# Nanobody variants against Lactobacillus PTS Man IIA

Target, PTS Man IIA from Lactobacillus: MVQVLICTHEEMAVGVKKTAEFIMGPQKNLHAIAAYTDEHLDYQKMIAEFLAKHSSEPVVVLTDILGGSVNTTLGKMLDQYQNLHIISGVNLPMIVQLLLSNEKTLDETIQKTIAEAKNGIQYVNQTLTKQTSSLSDDF

Starting nanobody, numbered sequentially along the chain: QVQLVESGGGLVQAGGSLRLSCAASGFTLIIFAVAWYRQAPGKEREWVAAIAINTGGTKYADSVKGRFTISRDNAKNTVYLQMNSLKPEDTAVYYCYVFSHGSYWGQGTQVTVSA

Predicted structure:
């Protein structure tokens, strides 16, 4: 089973996990670490222990900011943990797609997850205008 | 204005089958996923199954895995829950939930499974 770990600066990870579980129901394979909080003083150690506990399973860690300190710290761990996979720029469509994935390979899972995450980011004003124009054109 | 209409509920004997529908209309934004929930009297709402609309990926609660199948017909903006080998403990009001732009719940459809 693919394990999903949200790791962000501050409480974002906790809030996003809570919202995802509101949408999806409880998920045994969804976890959150809020780096730089009192509860997660040594998040790198916590992630390393999690990776070791799930050493026979892929672990996909979702981070907040590409190139941020959480992301770069995890990147340095890639040589030590072959089950570690990292996606930056977490949003709710990313989490939902990853949890619903049934692709044949992890690479396919990750690529489709990234595509759905990007598709969930829209300038809504423009999207609604295009929707109306498309319907009119079809008539 | 998003509207969700569940249908297909009813009374059925244990071991029987029902097919629920969740028809969605009024969507102007992308639907990412649809989930089915159920709520028995005196219990909290329980997640049952979900489907990713664009990719077709599915997930099921352990209590229904192997008996229920969630599917989609994107041309009709409809999601189905095929419920086979029904048990009395499946008795509940079944709700569809759409993950899109806000939280959208249907009114629910009653499923009653008699012994």
């Amino acid at each position: 089973m693919v394990q999903v770990l949200i790791c962000t600066h501050e409480e974002m990870a906790v809030g996003v996990k809570k919202t995802a579980e509101f949408i999806m129901g409880p998920q045994k394979n969804l976890h959150a670490i809020a780096a730089y909080t009192d509860e997660h003083l040594d998040y790198q150690k916590m992630i390393a222990e999690f990776l070791a506990k799930h050493s026979s399973e892929p672990v996909v860690v979702l981070t907040d900011i590409l190139g941020g300190s959480v992301n770069t710290t995890l990147g340095k761990m890639l040589d030590q943990y072959q089950n570690l996979h990292i996606i930056s720029g977490v949003n709710l469509p990313m989490i939902v797609q990853l949890l619903l994935s049934n692709e044949k390979t992890l690479d396919e899972t990750i690529q489709k997850t990234i595509a759905e995450a990007k598709n969930g980011i829209q300038y809504v004003n423009q999207t609604l205008t295009k929707q109306t124009s498309s319907l009119s054109d079809d008539f | 204005q998003v509207q969700l209409v569940e249908s297909g509920g009813g009374l059925v004997q244990a071991g029987g089958s029902l097919r629920l529908s969740c028809a969605a209309s009024g969507f102007t934004l992308i639907i990412f996923a649809v989930a089915w929930y159920r709520q028995a009297p005196g219990k909290e709402r329980e997640w049952v199954a979900a489907i990713a609309i664009n990719t077709g990926g599915t997930k099921y609660a352990d209590s229904v895995k192997g008996r229920f199948t969630i599917s989609r017909d994107n041309a009709k903006n409809t999601v189905y829950l095929q419920m086979n080998s029904l048990k009395p403990e499946d008795t509940a009001v079944y709700y569809c939930y759409v993950f899109s732009h806000g939280s959208y719940w249907g009114q629910g459809t009653q499923v009653t499974v008699s012994a």

None of these binders was made or tested; all structures and effects on binding were computed.

## CDR3 and target Phe22 and Ile23

As a result of Y97H/F99A/S103N in CDR3, predicted affinity rose greatly over the starting design. Binder Tyr97 had rested on target Ile23, and binder Phe99 on Ile23, Leu92, Pro93 and Val96. In the shifted pose, His97 only grazed target Phe22, Ala99 lay against Phe22 and Ile23, and Asn103 pressed more closely on Phe22 than Ser103 had. Smaller side chains may have let the nanobody seat better, although no replacement was isolated. This variant became the working design.

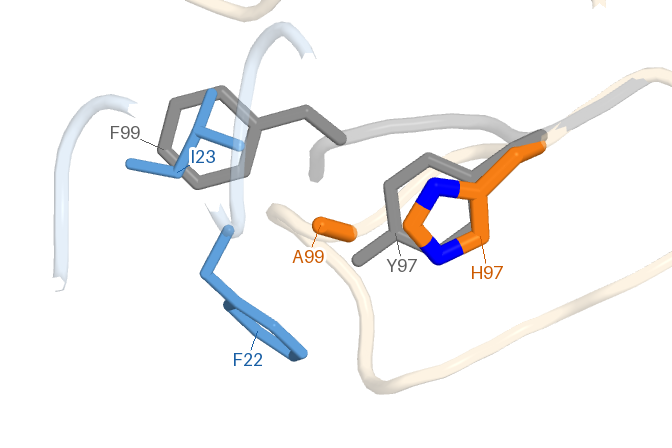
F99A and Y97H near target Phe22 and Ile23, with the old binder overlaid on the new pose, old side chains gray, new ones orange and target residues blue. Dashes in these pictures mark polar contacts in a single prediction; the description keeps to bonds found in a majority of the models.

## CDR1, CDR2 and the surface around target Leu100

The next variant, A52S in CDR2, was predicted to destabilize binding. Like alanine, Ser52 packed against target Leu100, and binder Thr58 gained a backbone hydrogen bond to that leucine. However, binder Ala50 lost Leu100 and Tyr37 lost target Pro26. A hydroxyl may be poorly suited to this nonpolar contact, and Ala52 was retained.

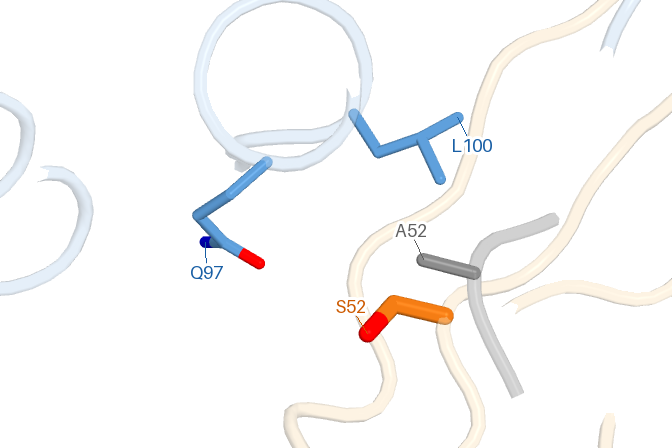
A52S beside target Gln97 and Leu100.

When A33P/A35S/A99L was introduced across CDR1 and CDR3, predicted affinity fell sharply. Binder Ala33 had only brushed target Ile23, whereas Pro33 packed on Ile23 and Val96. Ser35 made marginal contact, and binder Leu99 kept the same partners as alanine. Meanwhile, binder Tyr37 and Trp47 lost their packing on target Pro26, and Ala50 on Leu100. Added bulk may have unsettled these contacts, and the variant was dropped.

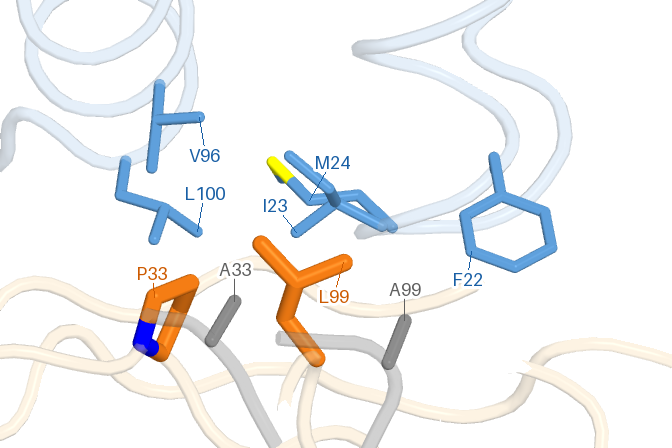
A99L and A33P with target Phe22, Ile23, Met24, Val96 and Leu100.

I31K/A50F lowered predicted affinity. Binder position 31 in CDR1 had no consistent partner before or after. In CDR2, Phe50 added target Ile23 to alanine's contacts with Met24 and Leu100, but the pose moved: binder Ala52 left Leu100, and Thr55 lost its hydrogen bond and packing with target Gln97. The ring may have displaced the loop, though its effect was not separated from the lysine's. Neither replacement was kept.

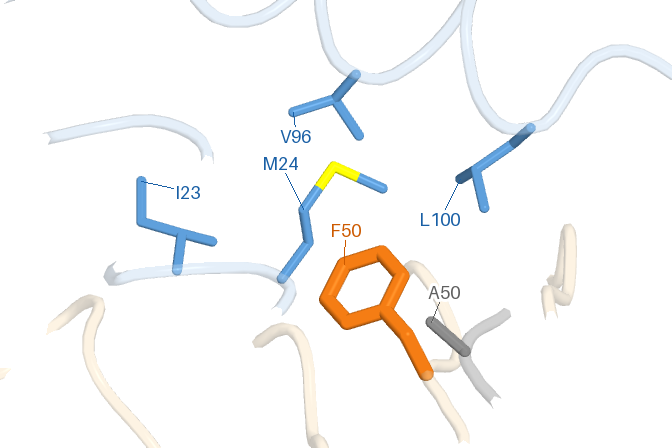
A50F among target Ile23, Met24, Val96 and Leu100.

## CDR2 and target Gln97 and Glu116

For A52T/T55Y, both in CDR2, the computed verdict was strongly destabilizing. Binder Thr52 kept target Leu100 and formed a hydrogen bond to target Gln97. Tyr55 packed on Gln97, Lys112 and Glu116 as threonine had, but lacked its hydrogen bond. The pose shifted, and packing on target Pro26 and between binder Ala99 and Phe22 was lost. Moving the hydrogen bond to a neighbor apparently did not compensate, and the working design stood.

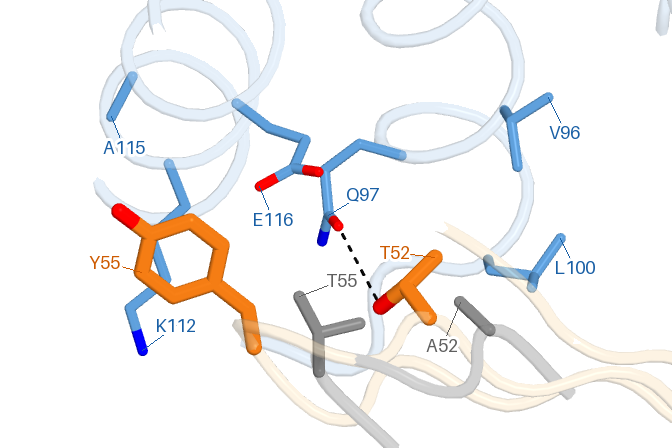
T55Y and A52T near target Gln97, Leu100, Lys112 and Glu116.

With I30P/N54R in the binder, predicted affinity rose. In CDR2, the hydrogen bond from Asn54 to target Glu116 became a salt bridge from Arg54, although binder Tyr37 lost its packing on Pro26. Neither residue at CDR1 position 30 touched the target consistently, but proline could have stiffened the loop. Either replacement might account for the gain, and both entered the working design.

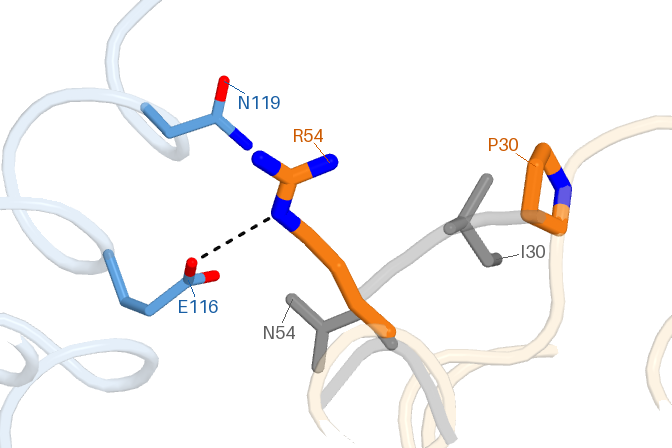
N54R and I30P, with target Glu116 and Asn119.

After I51V in CDR2, predicted affinity held. Both isoleucine and valine only skimmed target Leu100, so removing a methylene probably changed little at the interface. Ile51 was retained.

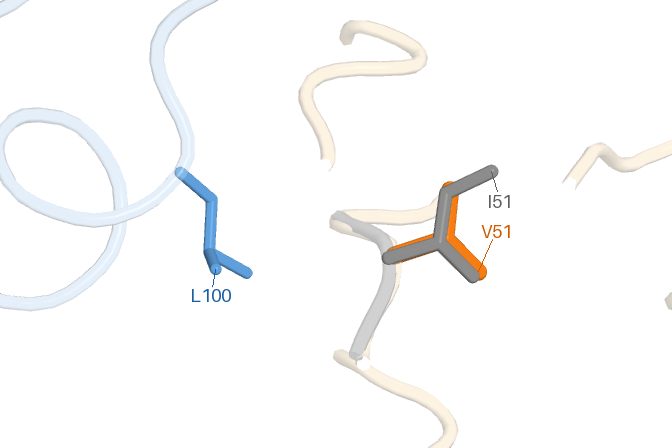
I51V near target Leu100.

R54S was likewise predicted to be neutral for binding. Binder Ser54 exchanged the salt bridge with target Glu116 for a hydrogen bond. This suggested that a polar partner sufficed, and that the charge alone did not explain the earlier gain from I30P/N54R. Arg54 stayed in the working design.

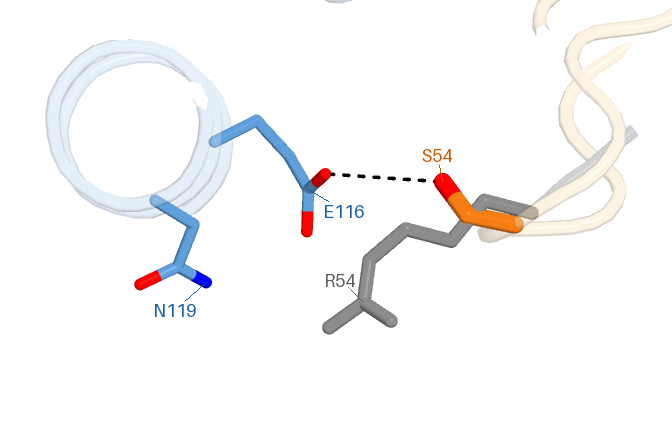
R54S with target Glu116 and Asn119.

## CDR1 and target Ile23, Pro93 and Val96

When F32M was placed in CDR1, predicted affinity increased. Binder Met32 lay against target Ile23, Pro93 and Val96, just as phenylalanine had, so the contacts did not explain the gain. A flexible chain may fit this hydrophobic patch more comfortably than a rigid ring. The replacement was carried forward.

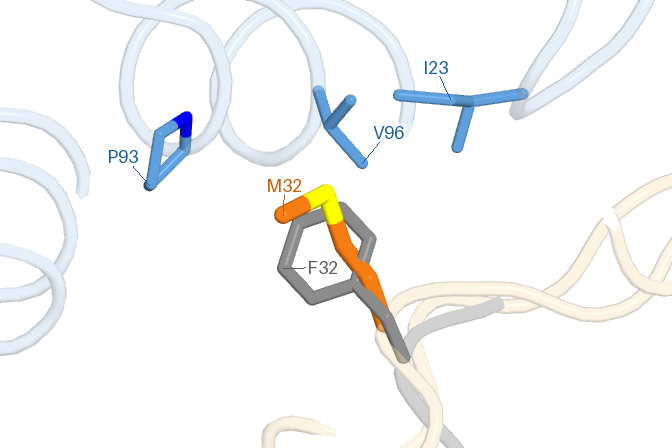
F32M against target Ile23, Pro93 and Val96.

P30R/M32F/H97Y caused a steep drop in predicted affinity. The variant put arginine at a CDR1 position with no regular target contact, and restored the original aromatics in place of binder Met32, on the hydrophobic patch, and His97, at the edge of target Phe22. No reliable binding pose emerged, so the loss could not be traced to particular contacts. The variant was discarded.

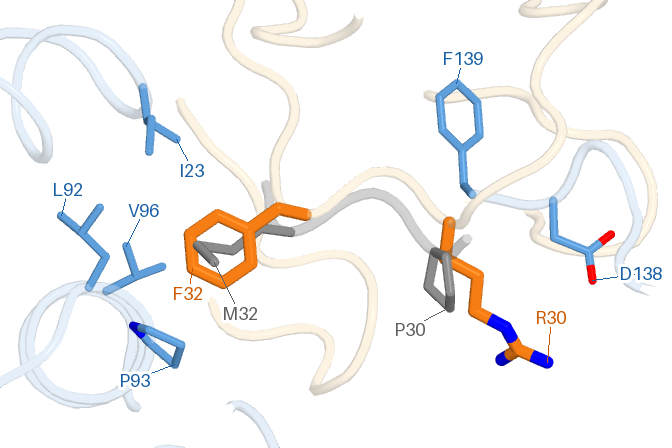
M32F and P30R, with target Ile23, Leu92, Pro93, Val96, Asp138 and Phe139.

## The CDR loops from target Phe22 to Glu116

L29I/I51T/R54S was computed to destabilize binding. In CDR1, Ile29 lost leucine's faint contact with target Gln131. In CDR2, Thr51 remained at the fringe of Leu100, Ser54 hydrogen-bonded to Glu116 in place of arginine's salt bridge and packing, and the Gly56 backbone lost its hydrogen bond to target Asn102. Since R54S alone had been neutral in an earlier background, the other replacements or the combination seemed likelier causes. None was adopted.

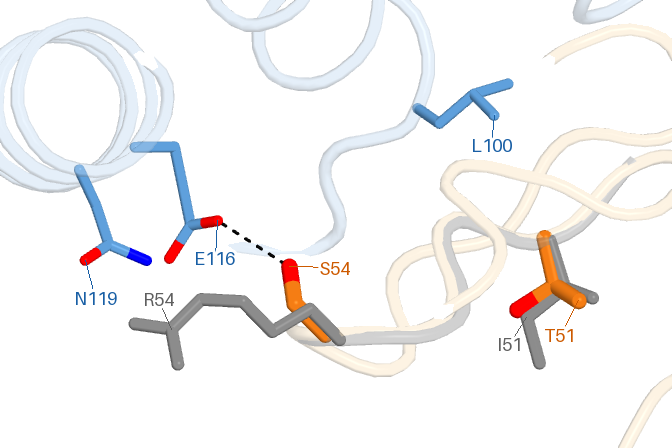
R54S and I51T near target Leu100, Glu116 and Asn119.

Introducing A33Y/A99L greatly reduced predicted affinity. Binder Tyr33 packed on target Val96 and Leu100, which alanine had scarcely reached, while binder Leu99 again found no new partners. Binder Met32 lost its packing on Ile23, Pro93 and Val96, suggesting that the larger residues had crowded it out. Both alanines were retained.

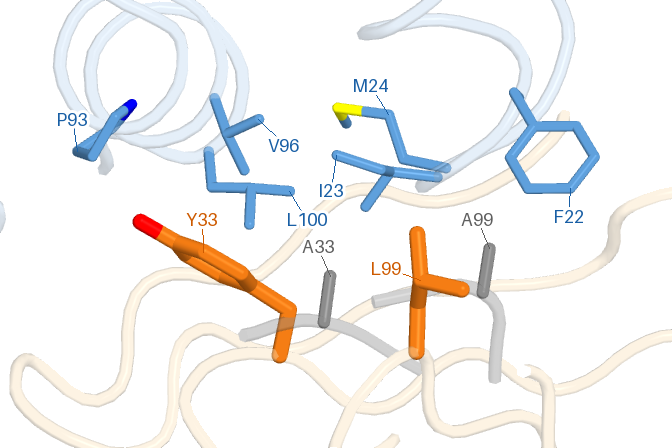
A33Y and A99L with target Phe22, Ile23, Met24, Pro93, Val96 and Leu100.

As a result of G57V in CDR2, predicted affinity decreased. Glycine had made only glancing contact with target Leu100, Ser101 and Asn102, whereas Val57 packed on Gln97, Leu100 and Ser101. However, binder Gly56 and Thr58 lost hydrogen bonds to Asn102, and Ala52 lost Leu100. Glycine's small size or backbone freedom probably allowed that arrangement, and it was kept.

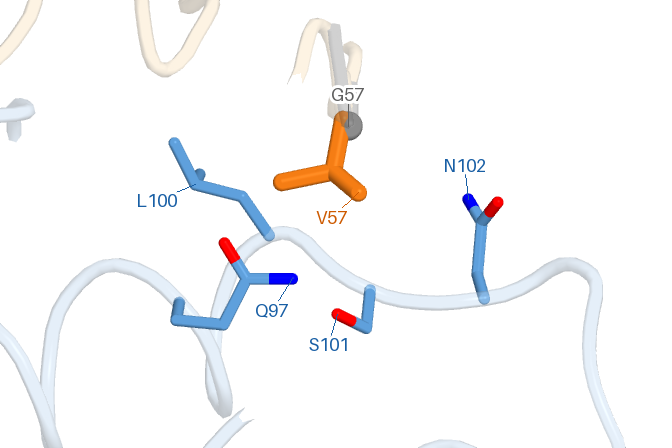
G57V beside target Gln97, Leu100, Ser101 and Asn102.

The prediction for T55V/A99L was a large destabilization. Binder Val55, shaped like threonine but lacking its hydroxyl, lost the hydrogen bond to target Gln97 and the packing on Lys112. Binder Leu99 contacted Met24 instead of Phe22 and Ile23, and framework Trp47 lost its hydrogen bond to the Met24 backbone. New CDR1 contacts near the target's C terminus did not appear to compensate, and the variant was set aside.

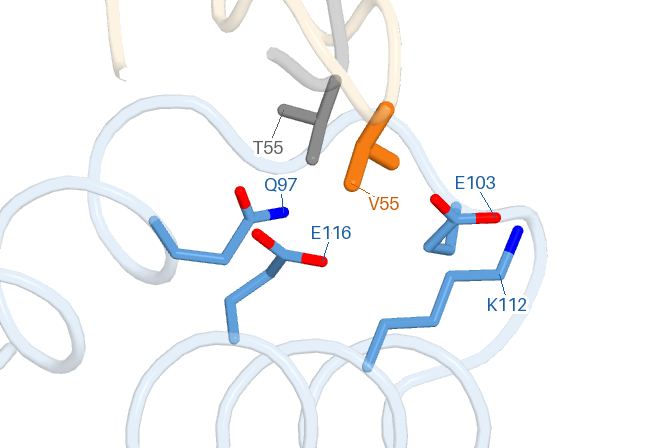
T55V with target Gln97, Glu103, Lys112 and Glu116.

When A52L/H97Y/A99F was introduced, predicted affinity fell markedly. Binder Leu52 reached target Gln97 as well as Leu100. In CDR3, Tyr97 grazed Ile23 rather than Phe22, and Phe99 gave up Phe22 to rest on Ile23, Met24 and Val96. Binder Met32 lost Ile23, and Trp47 again lost its hydrogen bond to Met24. The result was consistent with crowding, though no single residue could be blamed, and the working design was unchanged.

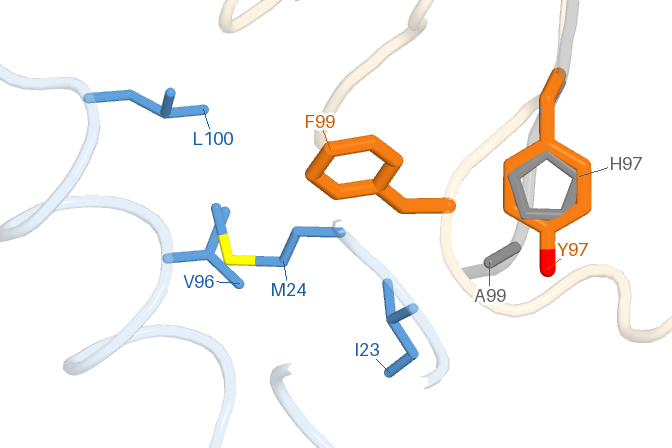
A99F and H97Y near target Ile23, Met24, Val96 and Leu100, with the old binder overlaid on the new pose.

T55A/K59Y in CDR2 led to a large fall in predicted affinity. Binder Thr55 had hydrogen-bonded to target Gln97, and Lys59 to Gln27 and Asn29. Removing both polar side chains may have cost the loop its anchors, but the variant could not be docked with confidence, leaving this uncertain. It was not kept.

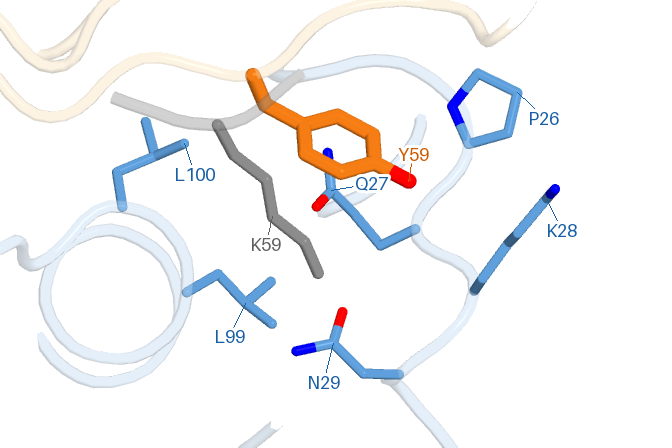
K59Y with target Pro26, Gln27, Lys28 and Asn29.

## What the target favors

The best design carried I30P/F32M/N54R/Y97H/F99A/S103N. It was predicted to bind far better than the starting nanobody, with a confidently modelled interface.

Final sequence: QVQLVESGGGLVQAGGSLRLSCAASGFTLPIMAVAWYRQAPGKEREWVAAIAIRTGGTKYADSVKGRFTISRDNAKNTVYLQMNSLKPEDTAVYYCHVASHGNYWGQGTQVTVSA

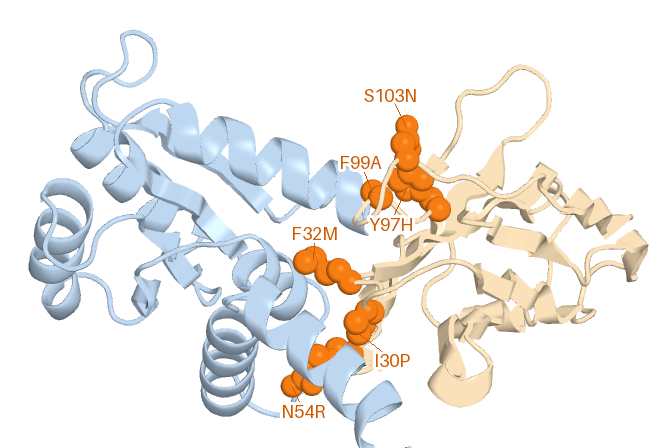
The final complex, with the target pale blue, the binder pale orange and side chains differing from the start as orange spheres.

The predictions favored compact nonpolar side chains against the target's hydrophobic surface: binder Ala99 on Phe22 and Ile23, Ala50 on Met24 and Leu100, and Ala52 on Leu100. Flexible Met32 was preferred to phenylalanine on target Ile23, Pro93 and Val96. Binder Asn103 also lay against Phe22, while framework Tyr37 and Trp47 covered the target from Met24 to Pro26.

Around this core, the models favored polar partners: binder Thr55 for target Gln97, Lys59 for Gln27 and Asn29, and Asp62 for Lys28. Binder Gly56 and Thr58 hydrogen-bonded to Asn102, with glycine preferred between them. Target Glu116 accepted either arginine or serine at binder position 54.

The main thing to avoid was added bulk. Every variant that enlarged binder position 33, 50, 52, 57 or 99, or replaced Thr55, was predicted to bind less well, although only A52S and G57V were examined alone. New local contacts repeatedly came with losses elsewhere, so the predictions favored side chains small enough to leave the rest of the interface seated.